# Mutating a minibinder against a secreted Xanthomonas protein

The target was a secreted protein from Xanthomonas.

Target sequence: MVSSISGKKTRSLLFLVMAASVPSLGSAQSVQHAVNSRIISVAAGVRSLAFSANGKTVACYAVYANRSVAGPTLNSAVNYQVVSSSSSCRDQPYAVGYSVNFQPPSNKNMVFFRIDGAGRIAITEN

Starting minibinder: MIDVDASRSGPEAVKDLVRRLRAAGEFDVLLRLPARNADGDEEQAEMFVAGLDEDDVERYVRDQRQ

Backbone model:
């Protein structure tokens, strides 16, 4: 069953639907880059660092004061919410300590999540 | 959510476990992994990983062994 109007053109109706939600065009601008991370904490009261995308937790890492550990591989096309918490990853919803929004760079290979003694999150990119 | 005890597994065994969980269609998993606390004592790390990435988990466990 096709449309009733000929002057409009029926040629692009299906393409319009397919293109309705294209977020990024062009291969140079659509570069998805995998970014490694490390987590470095000095906070005795922080038990976890959780990563959420689009309102859903995609990773939650156990963290320990005075330790540096490998964190998740992140996607430069994604805007994450990163939350430090006194709760373990098992306990949800988390007792939120501090929260930052972060989109990983498309031109770097490593980011560091640094948790200070108060649980605040500082991010450095290499 | 599935709770999996890998707290006595080495990095390669954890990688294989995660790979098998993914093949079985399990993506939302609470993993108990080997870790060390701030005092250097052995402890179980509890991690939630949606869309399991076996390389990420392997690196975490490997770092714990230093």
């Amino acid at each position: 069953m096709v449309s009733s109007i000929s002057g409009k053109k029926t040629r692009s109706l299906l393409f319009l639907v397919m293109a309705a939600s294209v977020p990024s065009l062009g291969s140079a601008q659509s570069v998805q880059h995998a970014v490694n991370s490390r987590i470095i904490s000095v906070a005795a009261g922080v038990r976890s660092l959780a990563f959420s995308a689009n309102g859903k937790t995609v990773a939650c890492y156990a963290v320990y004061a005075n330790r540096s550990v490998a964190g998740p591989t992140l996607n430069s096309a994604v805007n994450y919410q990163v939350v430090s918490s006194s709760s373990s990853c098992r306990d949800q919803p988390y007792a939120v300590g501090y929260s930052v929004n972060f989109q990983p760079p498309s031109n770097k290979n490593m980011v560091f999540f640094r948790i200070d003694g108060a649980g605040r999150i500082a991010i450095t990119e290499n | 959510m599935i709770d999996v005890d890998a707290s006595r597994s080495g990095p390669e065994a954890v990688k294989d476990l995660v790979r098998r969980l993914r093949a079985a269609g399990e993506f939302d998993v609470l993993l108990r992994l080997p870790a060390r606390n701030a005092d250097g004592d052995e402890e179980q790390a509890e991690m939630f990983v949606a869309g399991l990435d076996e390389d990420d988990v392997e690196r975490y466990v490997r770092d714990q062994r230093q």

Every structure and binding outcome here came from computational prediction, and none was measured.

1. The predicted effect of Ala38Asn and Glu46Lys on affinity was strongly detrimental. The mutant could not be placed reliably on the target. In the starting design, the binder's loop residue Ala38 rested against target Ala65, while Glu46, on the third strand, hydrogen-bonded to target Ser88 and formed a salt bridge with target Arg90. Lysine would turn that attraction into repulsion, a plausible cause, though Asn38 may have contributed.

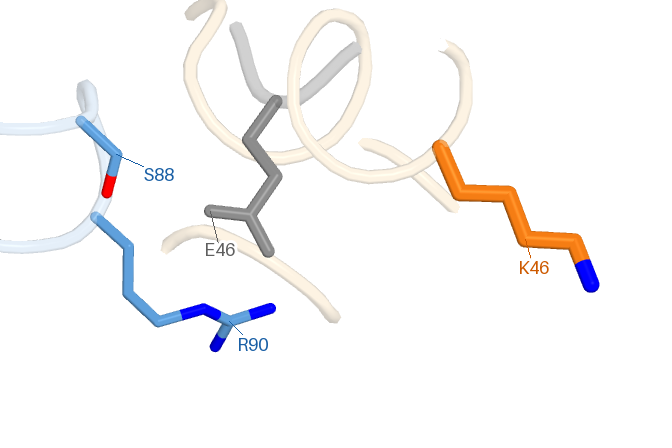
Glu46Lys overlaid on the starting pose near target Ser88 and Arg90, with the old side chain gray, the new one orange and target residues blue. Each close-up shows one of several predicted models, with close polar atoms joined by dashes; a bond that most other predictions lack is treated as absent in the text.

2. Owing to Met47Trp and Asp63Gln, the modelled complex weakened sharply and had no dependable arrangement. Met47, on the binder's third strand, had lain against target Tyr61, where a rigid tryptophan might not fit. Asp63, on its second helix, had made a salt bridge with target Arg38 and a hydrogen bond to the backbone of target Ala70. Neutral glutamine cannot keep the salt bridge.

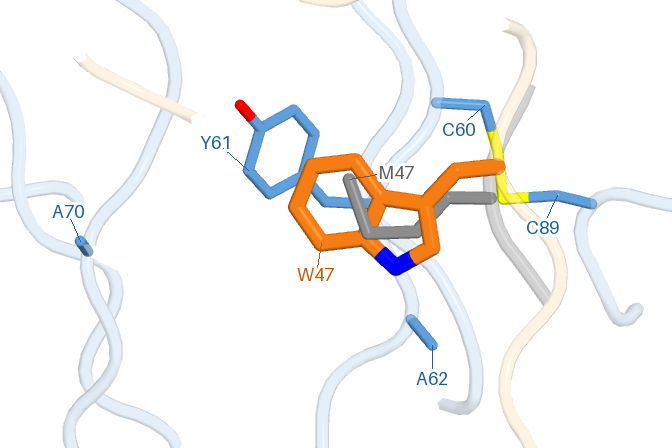
Met47Trp overlaid on the starting pose, with target Cys60, Tyr61, Ala62, Ala70 and Cys89.

3. With Ala45Gly and Phe48Asp in place, the target was predicted to be engaged far worse than by the current lead, still the starting design. No trustworthy pose emerged. Both positions lie on the binder's third strand: Ala45 had grazed target Ala62 and Tyr64, while Phe48 covered target Thr57 and paired its backbone with target Cys60. Glycine and aspartate are poor strand formers, so they may have undermined that pairing, besides removing the aromatic cover.

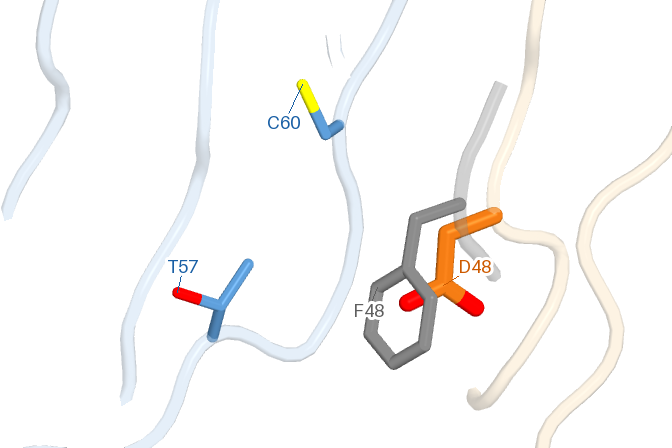
Phe48Asp overlaid on the starting pose, with target Thr57 and Cys60.

4. The Ala38Asp and Ala45Gln mutant was expected to bind much worse, and its position on the target was uncertain. The binder's Ala38 had sat against target Ala65, and its Ala45 just within reach of target Ala62 and Tyr64. Larger polar side chains may have been hard to accommodate there, but neither mutation could be blamed individually.

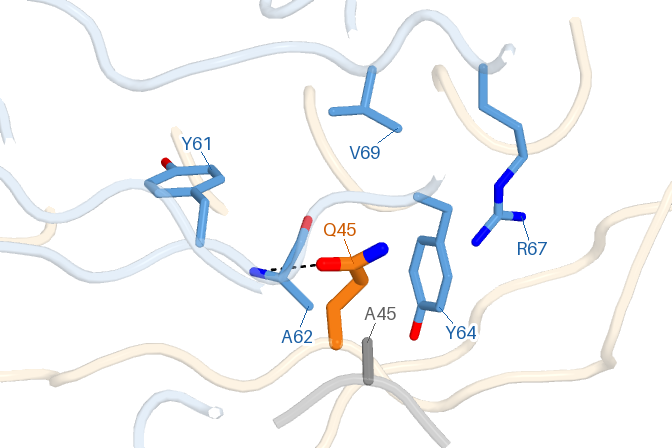
Ala45Gln with target Tyr61, Ala62, Tyr64, Arg67 and Val69.

5. The Tyr60Leu and Gln66Val mutant was a much weaker predicted binder than the current lead, with no well-defined complex. Tyr60, on the binder's second helix, had nestled against target Tyr61 and Val69 and hydrogen-bonded to the backbone of target Ala62. Leucine offers neither the ring nor the hydroxyl. The binder's last residue, Gln66, had only brushed target Arg67, making the tyrosine the likelier loss.

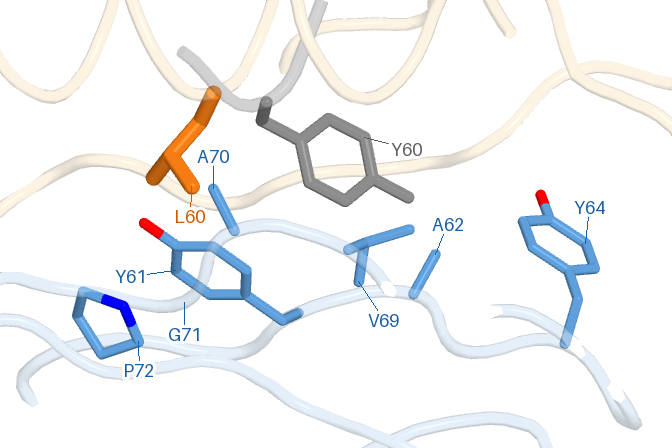
Tyr60Leu overlaid on the starting pose, with target residues including Tyr61, Ala62 and Val69.

6. Where Leu30Gln and Arg32Glu were made, computed affinity fell steeply, and the binder found no convincing placement. On its second strand, Leu30 had leaned on target Arg90, and Arg32 had held a like charge near that same residue. Reversing the charge looks helpful on paper, but glutamate would join the binder's Asp3 and Glu46 around one arginine. That acidic crowding, or the loss of leucine's nonpolar contact, could have been responsible.

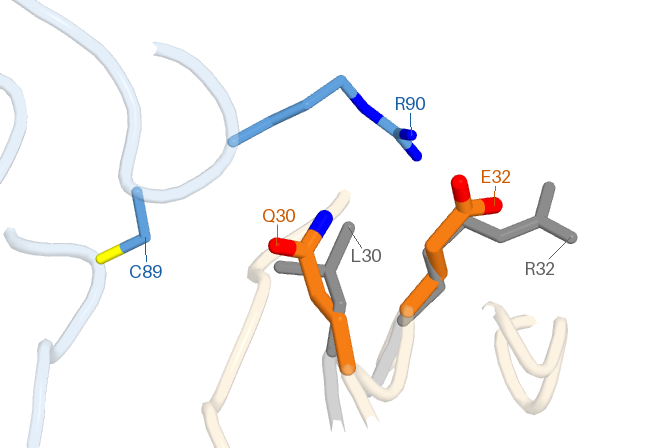
Leu30Gln and Arg32Glu overlaid on the starting pose, with target Cys89 and Arg90.

7. The expected effect of Gly10Asp and Leu30Phe on affinity was beneficial, and this mutant became the current lead. Binder position 10, in a loop, made no lasting target contact either way. Phe30 kept leucine's contact with target Arg90 and also reached target Cys89. Elsewhere, the backbones of binder Glu46 and Asp63 gained hydrogen bonds to target Ala62 and Arg67, respectively, and binder Gln64 settled against target Tyr64. A broad ring suits arginine's flat face and may explain the gain, though Phe30 was not tested alone.

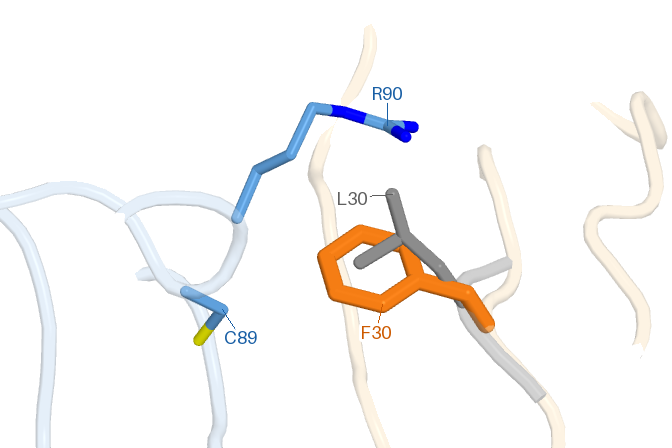
Leu30Phe with target Cys89 and Arg90.

8. Owing to Arg36Asn and Ala50Gly, the predicted complex weakened greatly. On the binder's second strand, Asn36 touched target Arg67 but lacked the backbone hydrogen bond Arg36 had made to it. In the loop after the third strand, Gly50 kept its backbone bond to target Val58 but lost alanine's nonpolar contact. Binder Asp28 gained a salt bridge with target Lys56, yet Glu46 lost its bonds to target Ala62 and Ser88, and Asp63 its bond to target Arg67. The wider interface seemed to have loosened.

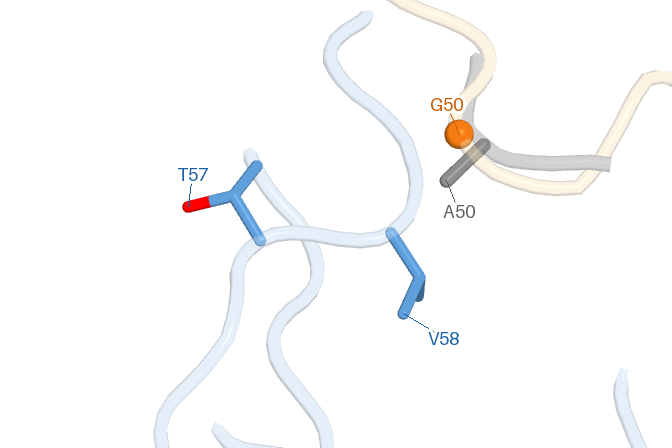
Ala50Gly with target Thr57 and Val58.

9. With Ala38Ile and Gln64Asp in place, the target was engaged far worse in the model than by the current lead, and the pose was unreliable. The binder's Ala38 had skimmed target Tyr64 and Ala65, perhaps leaving little room for a branched side chain. Gln64, ending the second helix, had lain against target Tyr64 and Val69 and bonded to target Arg67 through its backbone. A short, charged aspartate would be a poor match for that largely nonpolar patch.

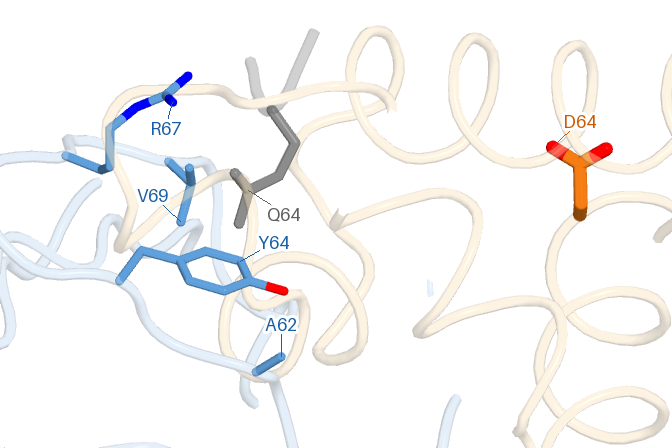
Gln64Asp overlaid on the current lead's pose, with target Ala62, Tyr64, Arg67 and Val69.

10. The Phe30Ile and Ala38Arg mutant was predicted to bind much worse. Binder Ile30 still met target Arg90 but no longer Cys89, and binder Arg38 lay against target Asn66 instead of Tyr64 and Ala65. On the second helix, Arg59 picked up target Ala70, but Asp63 lost target Arg67 and Val69, and Gln64 lost target Tyr64. This fitted a preference for a ring at position 30, although the bulky Arg38 could also have disturbed the fit.

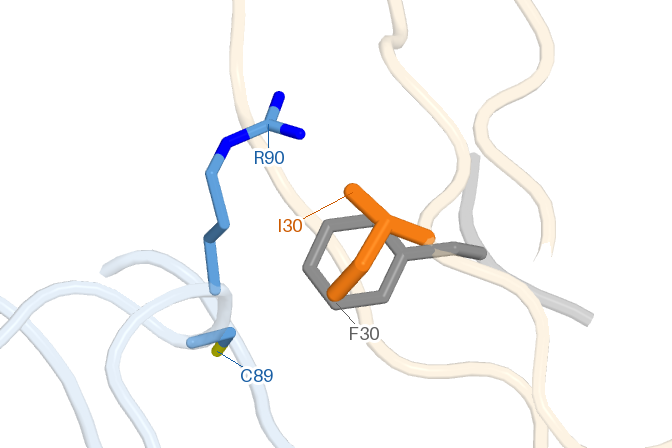
Phe30Ile with target Cys89 and Arg90.

11. The Arg32Val and Gln66Val mutant was a far weaker computed binder than the current lead. Binder Val32 removed the like charge beside target Arg90 and scarcely reached it, while Val66 lost the backbone hydrogen bond that Gln66 had made to target Arg67. Binder Glu46 also lost its backbone bond to target Ala62, and Gln64 let go of target Tyr64 and Arg67. Any electrostatic relief was apparently outweighed.

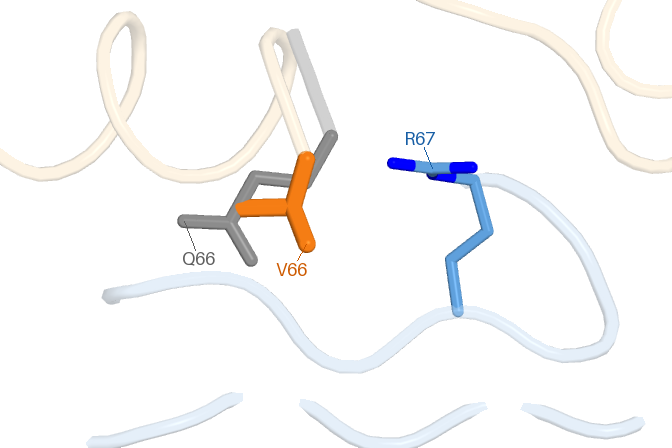
Gln66Val with target Arg67.

12. Where Glu43Met and Tyr60Glu were made, predicted affinity dropped heavily, leaving no credible pose. Glu43, on the binder's third strand, had both touched and hydrogen-bonded to target Tyr64, and methionine is poorly equipped for such a bond. Glu60 would bring a charge to where the binder's ring had met target Tyr61 and Val69. As with leucine, losing that tyrosine was a likely contributor.

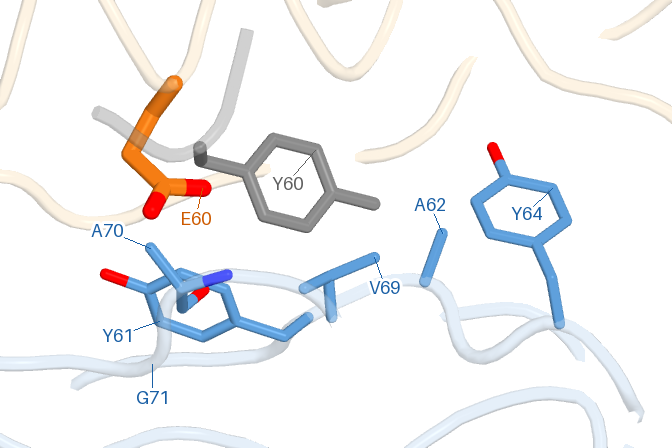
Tyr60Glu with target residues including Tyr61, Ala62 and Val69.

13. From Phe48Trp and Gln64Val, essentially no effect on affinity was expected, and the current lead stayed. Binder Trp48 kept the contact with target Thr57 and the backbone pairing with Cys60, though it lost Val58. Binder Val64 retained target Tyr64 and the backbone bond to Arg67 but lost Val69. Both positions seemed to tolerate other hydrophobic side chains, unless opposing effects cancelled.

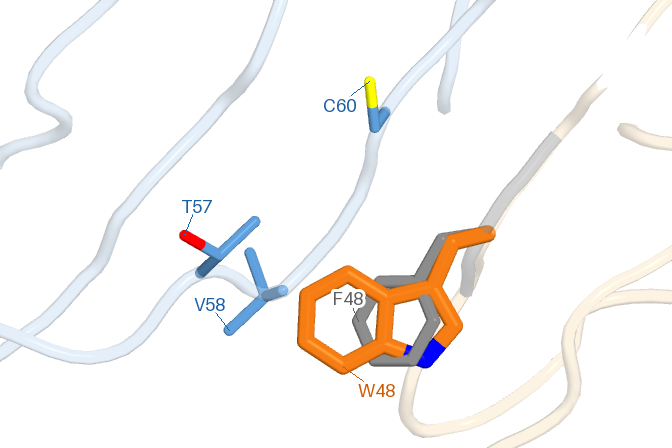
Phe48Trp with target Thr57, Val58 and Cys60.

14. Owing to Asp63His and Gln64Glu, the modelled complex weakened severely and its geometry became uncertain. Binder Asp63 had linked target Arg38, Arg67, Val69 and Ala70, and histidine lacks the negative charge for the Arg38 salt bridge. Binder Glu64 would set an acid against target Tyr64 and Val69. Both changes echoed earlier weak mutants that removed the charge at 63 or added one at 64.

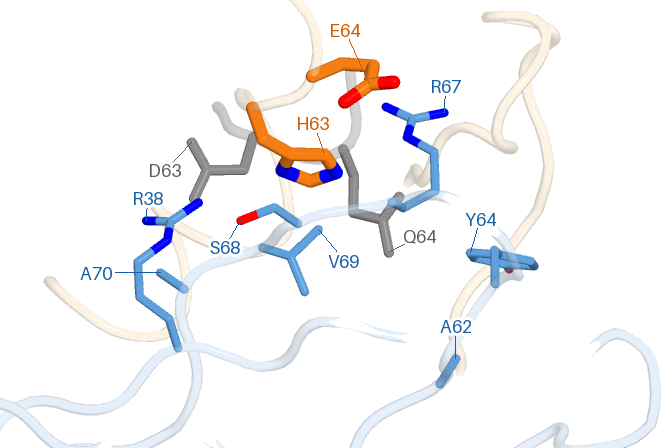
Asp63His and Gln64Glu overlaid on the current lead's pose, with target residues including Arg38, Tyr64, Arg67, Val69 and Ala70.

15. With Val29Ile and Gln64Leu in place, the target was predicted to be engaged far better than by the current lead, which this mutant replaced. Binder position 29, on the second strand, had no consistent target contact before or after. Leu64 kept target Tyr64 and the backbone bond to Arg67 but lost Val69, just as valine had, so these contacts alone did not explain the gain. Farther off, binder Gly51 gained a backbone bond with target Val58, and Leu52 met target Ala59 and Tyr61, while Glu46 lost its bond to target Ala62. The two mutations may have reseated the binder slightly.

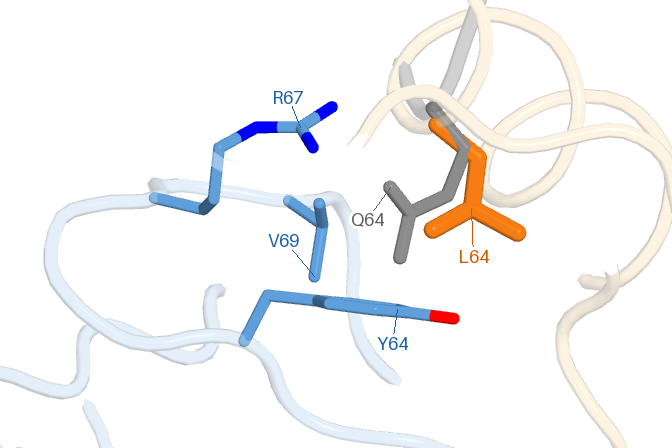
Gln64Leu, with the previous binder overlaid on the new pose, beside target Tyr64, Arg67 and Val69.

16. The Leu52Ala and Asp63Ala mutant was expected to bind much worse. The binder's loop residue Leu52 had fitted against target Ala59, Tyr61 and Pro72, whereas alanine only grazed Val58. Binder Ala63 kept target Val69 but lost the salt bridge to Arg38 and the bonds to Arg67 and Ala70. Binder Glu46 regained its bond to target Ala62, but Ala35 and Glu43 parted from target Tyr64. Either truncation could have been costly.

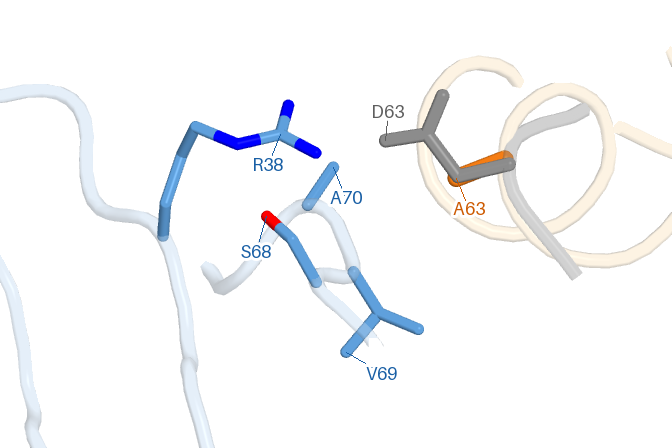
Asp63Ala with target Arg38, Ser68, Val69 and Ala70.

The best design overall was mutant 15, which carried Gly10Asp, Val29Ile, Leu30Phe and Gln64Leu. It had a confidently modelled interface and was predicted to bind far better than the starting design.

Final sequence: MIDVDASRSDPEAVKDLVRRLRAAGEFDIFLRLPARNADGDEEQAEMFVAGLDEDDVERYVRDLRQ

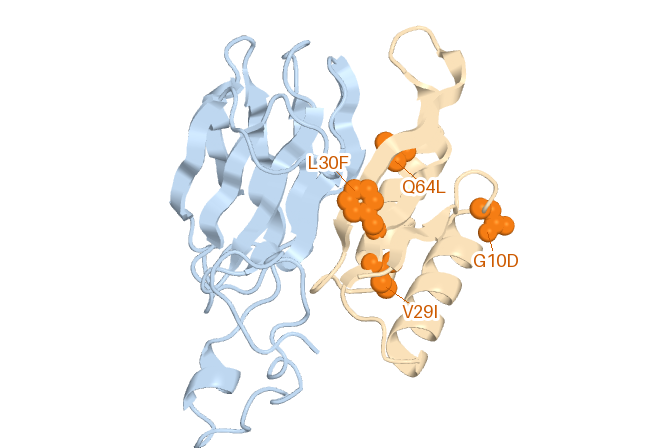
The final complex, with the target pale blue, the binder pale orange and side chains that differ from the start as orange spheres.

Because mutations came in pairs, preferences at single positions remained inferences. The predictions favored a binder that paired its backbone with target Val58 and Cys60 through positions 48, 50 and 51, with an aromatic residue at 48 and alanine at 50. They favored surrounding target Tyr61 with binder Met47, Leu52 and Tyr60, and meeting target Tyr64 with binder Glu43 and an uncharged side chain at 64, leucine in the best design. Target Arg38 was best served by binder Asp63, and target Arg90 by binder Asp3 and Glu46 alongside the ring of Phe30. On the binder, the predictions argued against removing the acids at 46 or 63, placing acids at 48, 60 or 64, shrinking Leu52 or Tyr60, and enlarging Ala38. Even Arg32, despite its like charge near target Arg90, was kept in all the favored designs.